# Fitting a nanobody to a charged face of ribosomal protein uL18

A surface with acids and bases side by side poses an awkward chemical problem. A charge that attracts one residue may repel its neighbour, and any polar group that gets buried needs a partner to replace the water it loses. Our site on uL18, a protein of the bacterial large ribosomal subunit, is such a surface: an acidic loop beside a helix of mixed charge.

Target sequence: MIKKRSQVRAKKKLKIRSRLSGSSERPRLSVYRTARHIYVQAIDDQCGVTLACAGSTDPDFDGANGGNIEAAKEVGKILASRLLDKGVKEVVFDRNAFLYHGRIKALADAAREAGLKF

Starting nanobody: EVQLVESGGGLVQPGGSLRLSCAASGFSIDIYRMGWFRQAPGQEREFVALIGREGRKTDYEDSAKGRFTISRDNAKNTVYLQMNSLKPEDTGVYFCAAAAYGSRDDSMYKYWGQGTQVTVSS

The two are predicted to dock like this:
């Protein structure tokens, strides 16, 4: 039904918008990827600052390749360790974005397994 | 409770070998870079070795190169330091440590063990 699909999209839109803003206690994860690399930032939108970041080009990145699922998992682990060291245990992550699969999902799953809540 | 517990230290003769272990509990070491430091009596704590999260990249202080091998077993939540060709100047307390950022600088390490004594004496 056309009305049901429109209502579902509107509800998703409102839920996404209510959850998009990051804070110092619950920063927003912003993931960016290319063919060869993946990056993530944990952003406090209230202050406009990044609390932690990680990427497959990071000196601490230990993997052989930056463009695969395993790289995304490692980048998720790096981010999690850096946030946990700051006492940050919760994040906001937009799982309803078009691209929540593959490497982005692997990054998020690894961060969750490492102890971040979202 | 986050803990790192070192073991395997002892008294050895020059030229001998020891294998140190560092068991972690309360957290997973796979999300951290792991390092070994040592402190001789009356001296500051100094860097010995560092290993990346996947065990691929390693870094050693100059005198340890070729004699010591750092390794990790993330499934057992344990880090190791194999020490061969030990010298009297290797004597000290050896500490295991974890950091989110790789560094030879001990101020970058958040979690530390209590240390294990290594004594190399003829």
């Amino acid at each position: 039904m056309i009305k049901k699909r429109s209502q579902v999209r509107a509800k998703k839109k409102l839920k996404i918008r209510s959850r998009l803003s990051g804070s110092s206690e619950r920063p927003r994860l912003s993931v960016y990827r290319t063919a060869r690399h993946i990056y993530v930032q944990a952003i406090d939108d209230q202050c406009g600052v990044t609390l932690a970041c990680a990427g497959s080009t990071d000196p601490d990145f230990d993997g052989a390749n930056g463009g695969n699922i395993e790289a995304a998992k490692e980048v998720g682990k790096i981010l999690a360790s850096r946030l946990l060291d700051k006492g940050v245990k919760e994040v906001v992550f937009d799982r309803n974005a078009f691209l929540y699969h593959g490497r982005i999902k692997a990054l998020a799953d690894a961060a969750r397994e490492a102890g971040l809540k979202f | 409770e986050v803990q790192l517990v070192e073991s395997g230290g002892g008294l050895v003769q020059p030229g001998g070998s020891l294998r140190l272990s560092c068991a972690a509990s309360g957290f997973s070491i796979d999300i951290y870079r792991m390092g070994w430091f040592r402190q001789a009596p009356g001296q500051e704590r100094e860097f010995v070795a560092l290993i990346g999260r996947e065990g691929r990249k390693t870094d050693y202080e100059d005198s340890a190169k070729g004699r010591f091998t750092i390794s990790r077993d993330n499934a057992k939540n344990t880090v190791y330091l194999q020490m061969n060709s030990l010298k009297p100047e290797d004597t000290g307390v050896y500490f295991c440590a974890a950091a989110a950022y790789g560094s030879r600088d001990d101020s970058m390490y958040k979690y530390w063990g209590q240390g294990t004594q290594v004594t190399v004496s003829s």

All structures and binding effects here, however plausible, are computed rather than measured. Each variant is built on the best design so far, the incumbent, and compared with it. Residues are numbered sequentially along each chain, not by an antibody scheme.

The target's loop spans Pro59 to Ala64, and the helical face runs from Glu74 to Asp85, with Ala114 nearby. The nanobody meets them with its binding loops, CDR1, CDR2 and CDR3.

## I31T

Ile31 in CDR1 rests against the target's Lys77, Ser81 and Ala114, and makes a backbone hydrogen bond to Ser81. With threonine here, predicted affinity drops sharply. No reliable binding arrangement emerges, perhaps because a smaller, polar side chain covers this patch poorly.

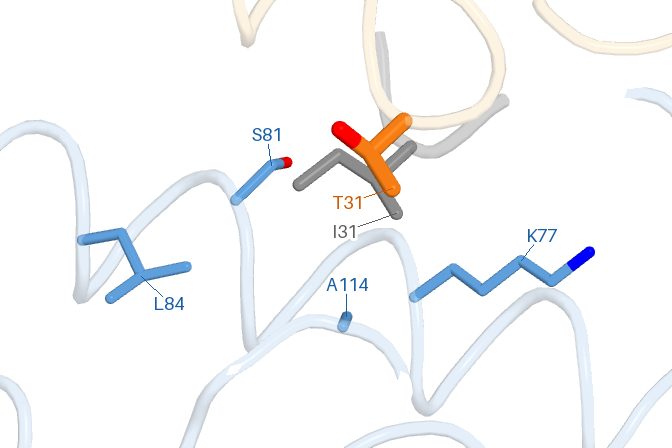
I31T beside target Lys77, Ser81, Leu84 and Ala114, with the old side chain gray, the new one orange and the target's residues blue. Dashes in these pictures mark polar contacts in a single prediction; the text goes by what most predictions agree on, which may be fewer bonds.

## E54T

Glu54 in CDR2 touches the target's Asp62 and makes a backbone hydrogen bond to it, while lying close to another target acid, Glu74. Making it threonine would probably improve binding greatly, so this variant becomes the incumbent. Thr54 keeps the Asp62 contacts and adds a side-chain hydrogen bond. That bond and the relief of charge repulsion may both contribute.

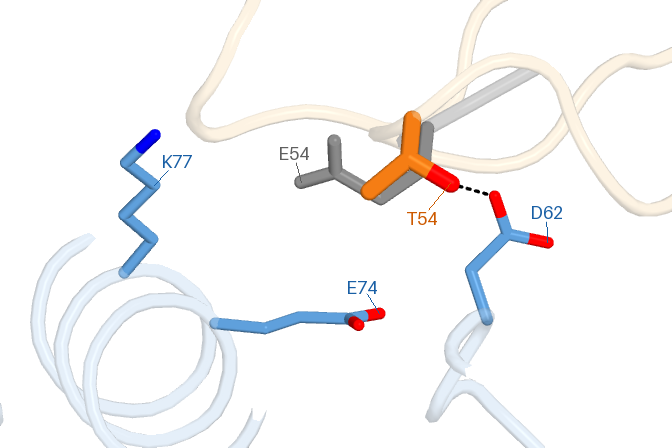
E54T with target Asp62, Glu74 and Lys77.

## G102R

Gly102 in CDR3 forms a backbone hydrogen bond with the target's Asp60. The arginine variant is predicted to be a far looser binder than the incumbent. Its placement on the target is uncertain, so the contacts offer no explanation. A nearby acid evidently does not guarantee a benefit from added positive charge.

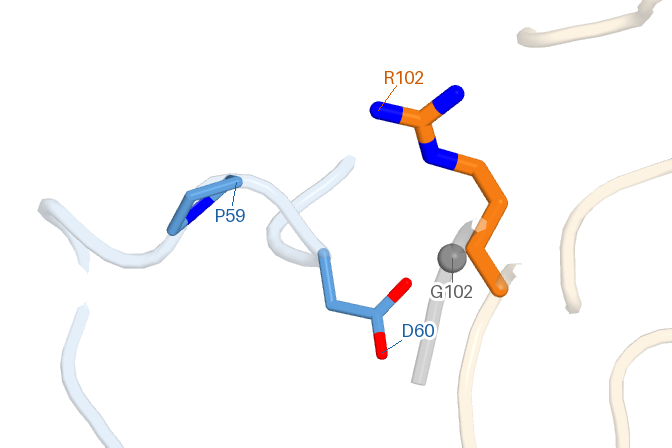
G102R with target Pro59 and Asp60.

## A100S

Ala100 in CDR3 sits against Ser81 and Arg82 of the target helix. The prediction flags a large affinity loss for serine. Ser100 gains hydrogen bonds to the target's Arg82 and Asp85, but the binder's Arg53 gives up target Ile78 and Ser81, pairing with Glu74 near the like-charged Lys77. The new bonds seem to come at the expense of the wider fit.

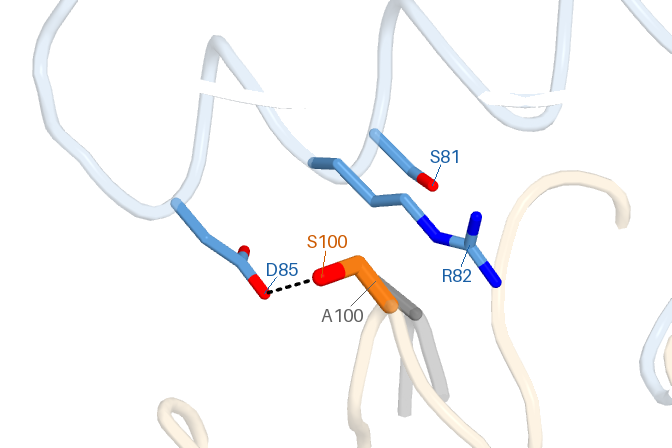
A100S with target Ser81, Arg82 and Asp85.

## Y101L

Tyr101 in CDR3 lies against the target's Arg82. Leucine greatly weakens modelled binding and leaves no convincing complex. A flat aromatic ring can stack on arginine's charged group, which may be part of what leucine fails to replace.

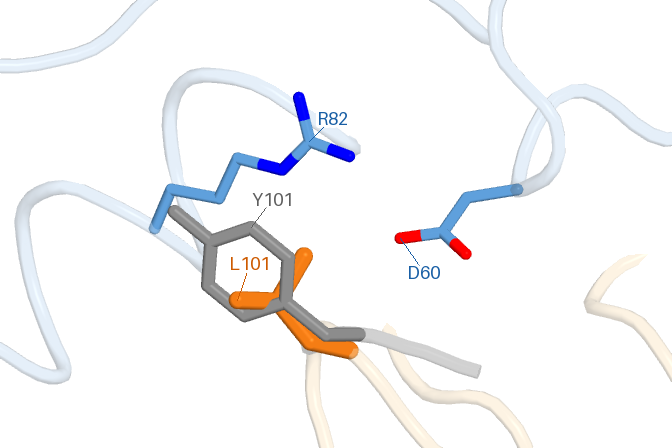
Y101L with target Asp60 and Arg82.

## K57R, A100T and G102S

Lys57 in CDR2 hydrogen-bonds to the target's Phe61 backbone and to Asp62. In CDR3, Ala100 touches target Ser81 and Arg82, and Gly102 bonds to Asp60. Together, the substitutions amount to a major predicted setback, with no dependable bound structure. All three add bulk, so crowding is possible, but none can be singled out.

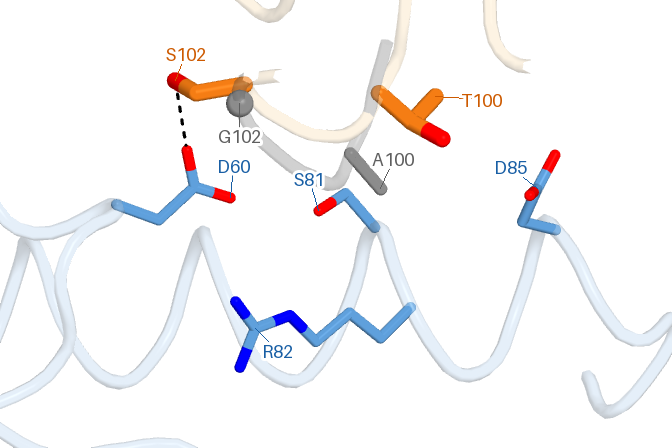
A100T and G102S with target Asp60, Ser81, Arg82 and Asp85.

## Y101I

Isoleucine now replaces the binder's Tyr101, the ring against target Arg82. Computed affinity is much worse, and the binder finds no clear position. As with leucine, hydrophobic bulk alone seems a poor stand-in for tyrosine.

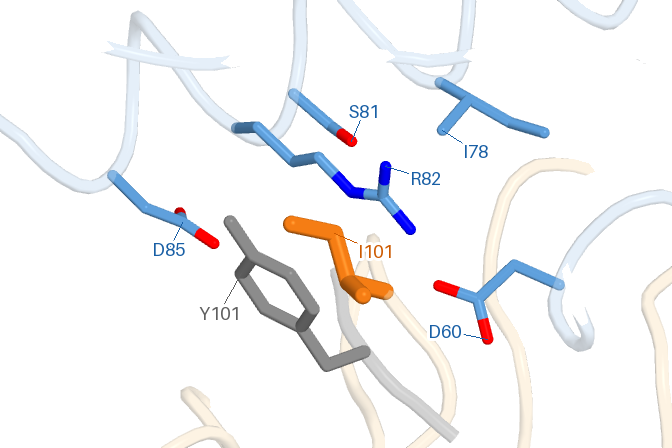
Y101I with target Asp60, Ile78, Ser81, Arg82 and Asp85.

## R33P, R56E and G102I

Arg33 in CDR1 forms a salt bridge with the target's Asp60, which the binder's Gly102 also contacts. Arg56 in CDR2 lies along target Asp62, Gly63 and Ala64. These substitutions would be expected to compromise binding severely. No trustworthy complex results. Glutamate beside an acidic loop and proline's backbone constraint are both plausible liabilities, though they are not separated here.

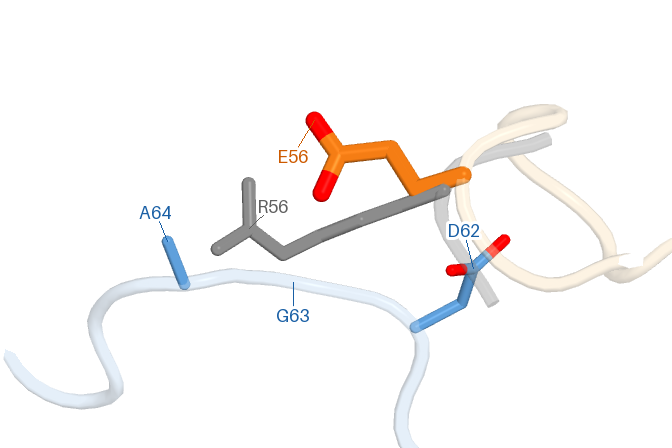
R56E with target Asp62, Gly63 and Ala64.

## Y32F, R53Q and K57V

Tyr32 in CDR1 hydrogen-bonds to the target's Asp85. In CDR2, Arg53 touches target Ile78 and bonds to Ser81, while Lys57 holds Phe61 and Asp62. The resulting nanobody is modelled as a much looser binder, with no settled orientation. Removing or altering several hydrogen-bond donors at once may be the cause.

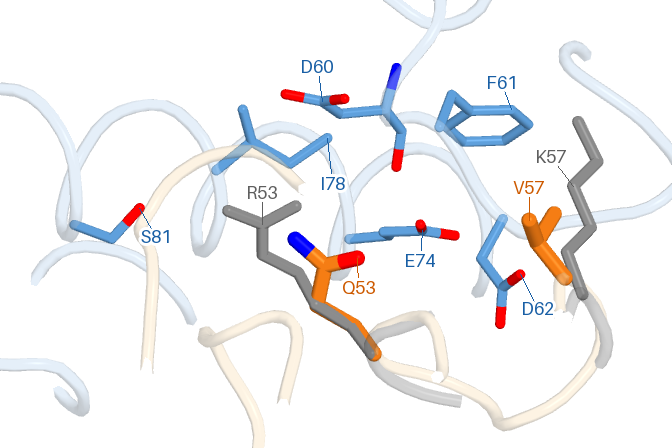
R53Q and K57V, overlaid on the incumbent's pose, with target Asp60, Phe61, Asp62, Glu74, Ile78 and Ser81.

## D30G, G52S and Y101F

Asp30 in CDR1 forms a salt bridge with target Lys77, Gly52 in CDR2 grazes target Asp62, and Tyr101 meets target Arg82. This combination is flagged for a steep loss of predicted affinity, and its bound geometry is unclear. Keeping the aromatic ring is not enough here. The missing salt bridge, the added serine or the lost hydroxyl could each matter.

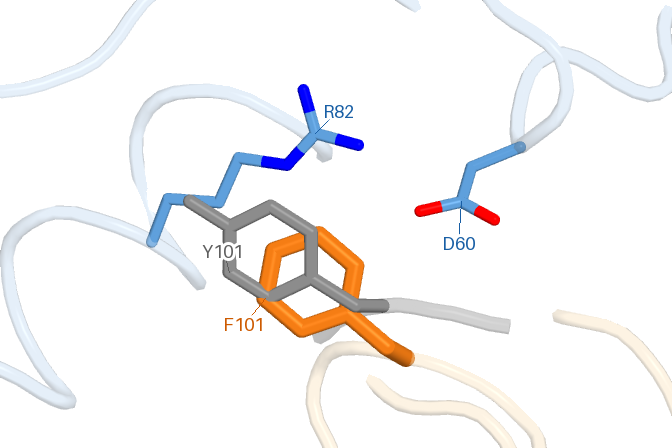
Y101F with target Asp60 and Arg82.

## R56K, K110R and Y111I

The binder's Arg56 covers target Asp62 through Ala64. In CDR3, Lys110 bonds to the backbone of target Asp85, which Tyr111 only brushes. The substitutions weaken predicted binding considerably.

Lys56 hardly reaches Asp62, Arg110 touches Asp85 without the hydrogen bond, and Ile111 makes no consistent contact. The binder's Gly55 and Lys57 also lose their backbone bonds to Asp62, and Tyr32 loses its bond to Asp85. The grip appears to loosen on both loop and helix.

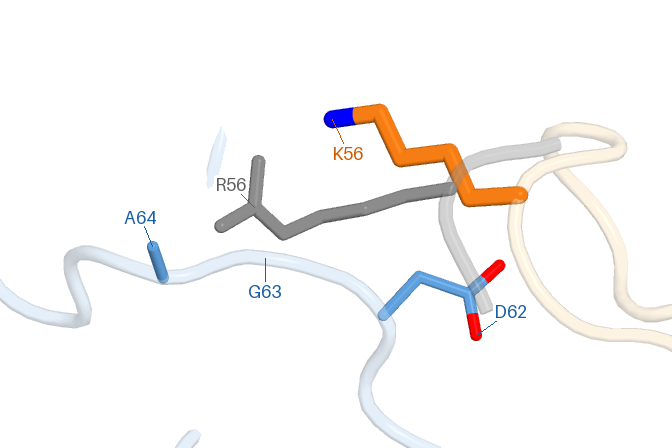
R56K with target Asp62, Gly63 and Ala64.

## R56H

Here the binder's Arg56, stretched along target Asp62, Gly63 and Ala64, changes alone. The computed result is a large setback, without a credible docking arrangement. Histidine is shorter and mostly neutral, so it probably lacks the reach and charge that suit this acidic loop.

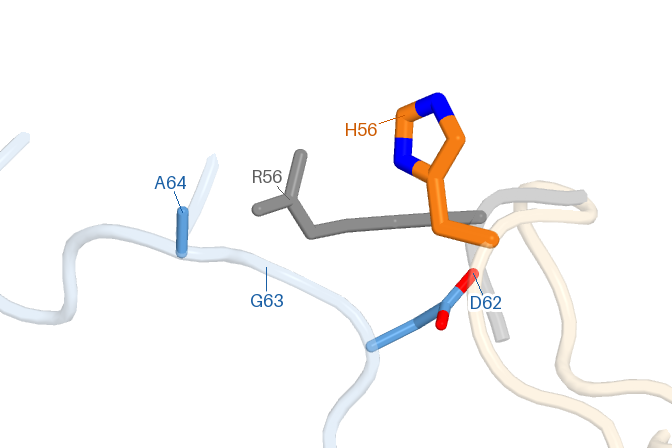
R56H with target Asp62, Gly63 and Ala64.

## Y32V, R33K and K110D

The binder's Tyr32 and Lys110 both hydrogen-bond to target Asp85, while its Arg33 pairs with target Asp60. With all three replaced, predicted affinity falls far below the incumbent's. The contacts cannot be assigned reliably. Placing aspartate beside Asp85 is one suspect, and losing the tyrosine ring is another.

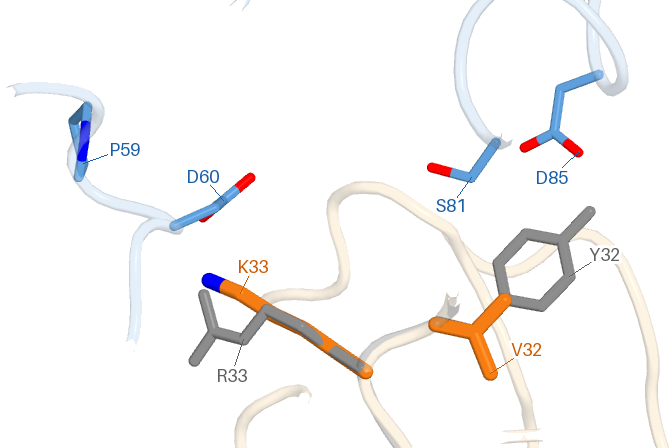
R33K and Y32V, overlaid on the incumbent's pose, with target Pro59, Asp60, Ser81 and Asp85.

## I31L, T54S and Y101L

The binder's Ile31 fits against target Lys77, Ser81 and Ala114, its Thr54 bonds to Asp62, and its Tyr101 leans on Arg82. Making these substitutions would probably damage binding badly. No well-defined complex is predicted. Y101L was very costly by itself, so this variant says little about the other two changes.

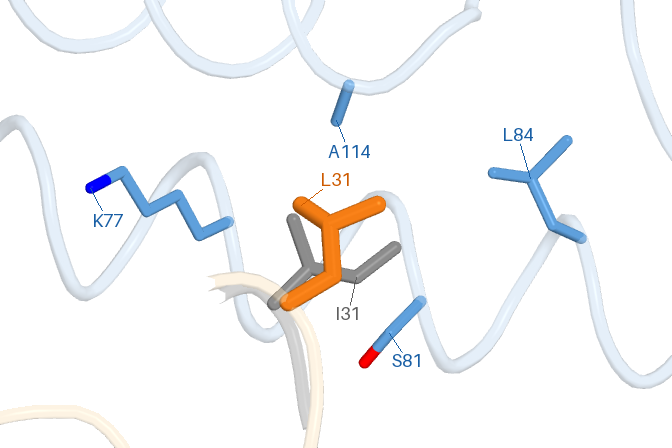
I31L with target Lys77, Ser81, Leu84 and Ala114.

## A100F

Phenylalanine puts a large ring where the binder's Ala100 meets target Ser81 and Arg82. This variant is expected to bind far more loosely than the incumbent, and its position is unresolved. Taken with the serine result, it suggests a snug space suited to a small, nonpolar side chain.

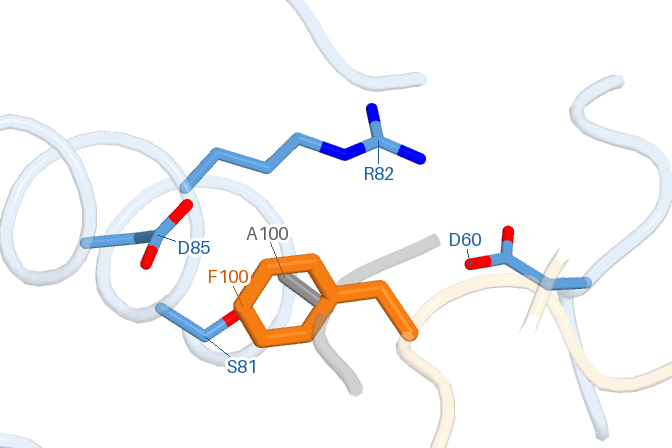
A100F with target Asp60, Ser81, Arg82 and Asp85.

## R33I, T54E and G102R

The binder's Arg33 and Gly102 both engage target Asp60, through a salt bridge and a backbone hydrogen bond respectively, while its Thr54 bonds to Asp62. The prediction flags an affinity gain for this combination, and all three substitutions pass into the new incumbent.

Ile33 still touches Asp60, without the salt bridge, and Arg102 keeps the backbone bond. The restored Glu54 is again near target Glu74, but now forms a salt bridge with target Lys77. The binder's Lys57 adds a bond to the backbone of target Pro59. Against these gains, Tyr32 and Lys110 lose their hydrogen bonds to Asp85, and the binder's Arg53 approaches the like-charged target Arg82.

G102R alone was strongly disfavored, and threonine earlier beat glutamate at position 54, so context matters. Perhaps removing Arg33 makes room, in space or charge, for another arginine near Asp60. No variant isolates that effect.

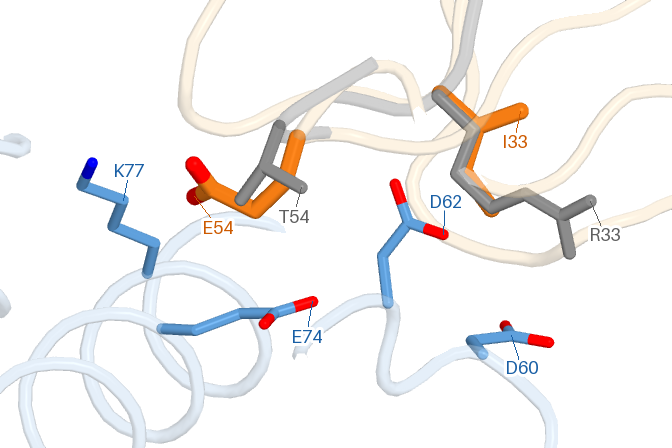
T54E and R33I with target Asp60, Asp62, Glu74 and Lys77.

## Y32M

In the new incumbent, Tyr32 rests on target Ser81 with no bond to Asp85. Methionine weakens predicted binding, so tyrosine stays. Met32 only skims Ser81, and the binder's Ile33 loses contact with target Asp60, although its Glu54 and Ala100 gain contacts with Glu74 and Asp85. The rigid ring may help seat CDR1 even without its hydrogen bond.

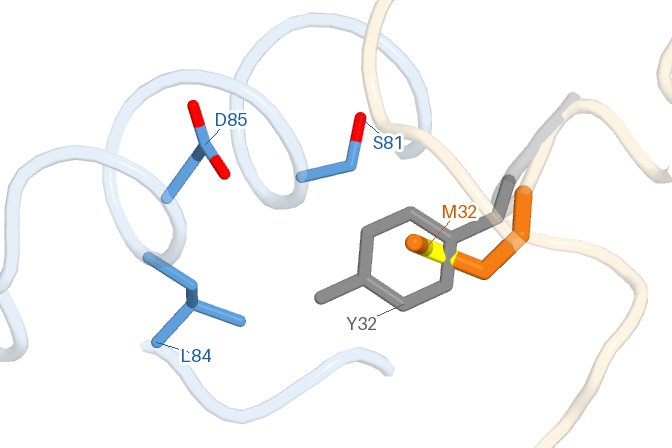
Y32M with target Ser81, Leu84 and Asp85.

## The best design: R33I and G102R

The top-ranked design is the R33I, T54E and G102R variant. Because position 54 returns to glutamate, it differs from the start only by R33I and G102R. Its predicted binding is far better than the starting nanobody's, and its interface is modelled with confidence.

Final sequence: EVQLVESGGGLVQPGGSLRLSCAASGFSIDIYIMGWFRQAPGQEREFVALIGREGRKTDYEDSAKGRFTISRDNAKNTVYLQMNSLKPEDTGVYFCAAAAYRSRDDSMYKYWGQGTQVTVSS

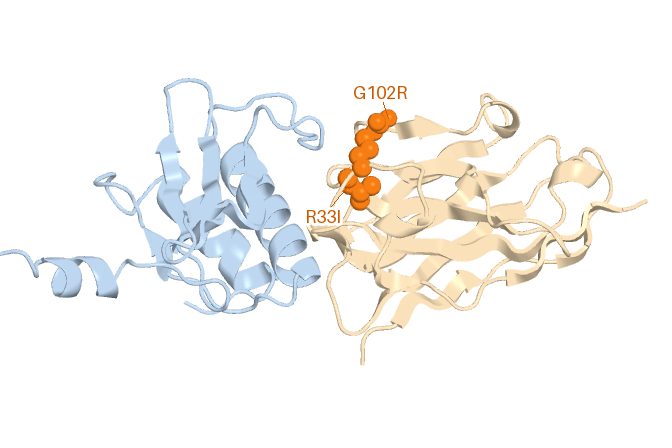
The whole final complex, with the target pale blue, the binder pale orange and the side chains that differ from the start as orange spheres.

## What this target wants from a binder

Along the target helix, the predictions favor close packing by particular shapes: the binder's hydrophobic Ile31, the Tyr32 ring on target Ser81, a small Ala100, and Tyr101 against target Arg82. The binder's Asp30, Arg53 and Lys110 supply polar contacts, though none is changed in isolation.

Along the acidic loop, they favor backbone hydrogen bonds from binder positions 54 to 57 to target Asp62, with a long, positive arginine at 56. Binder positions 33, 54 and 102 are best chosen as a set. Threonine at 54 is preferred alongside Arg33 and Gly102, but Ile33, Glu54 and Arg102 together rank higher.

The predictions argue against threonine at binder position 31, methionine at 32, shorter side chains at 56, polar or bulky ones at 100, aliphatic ones at 101, and arginine at 102 without its accompanying changes. An extra hydrogen bond appears worthwhile only when the surrounding fit survives it.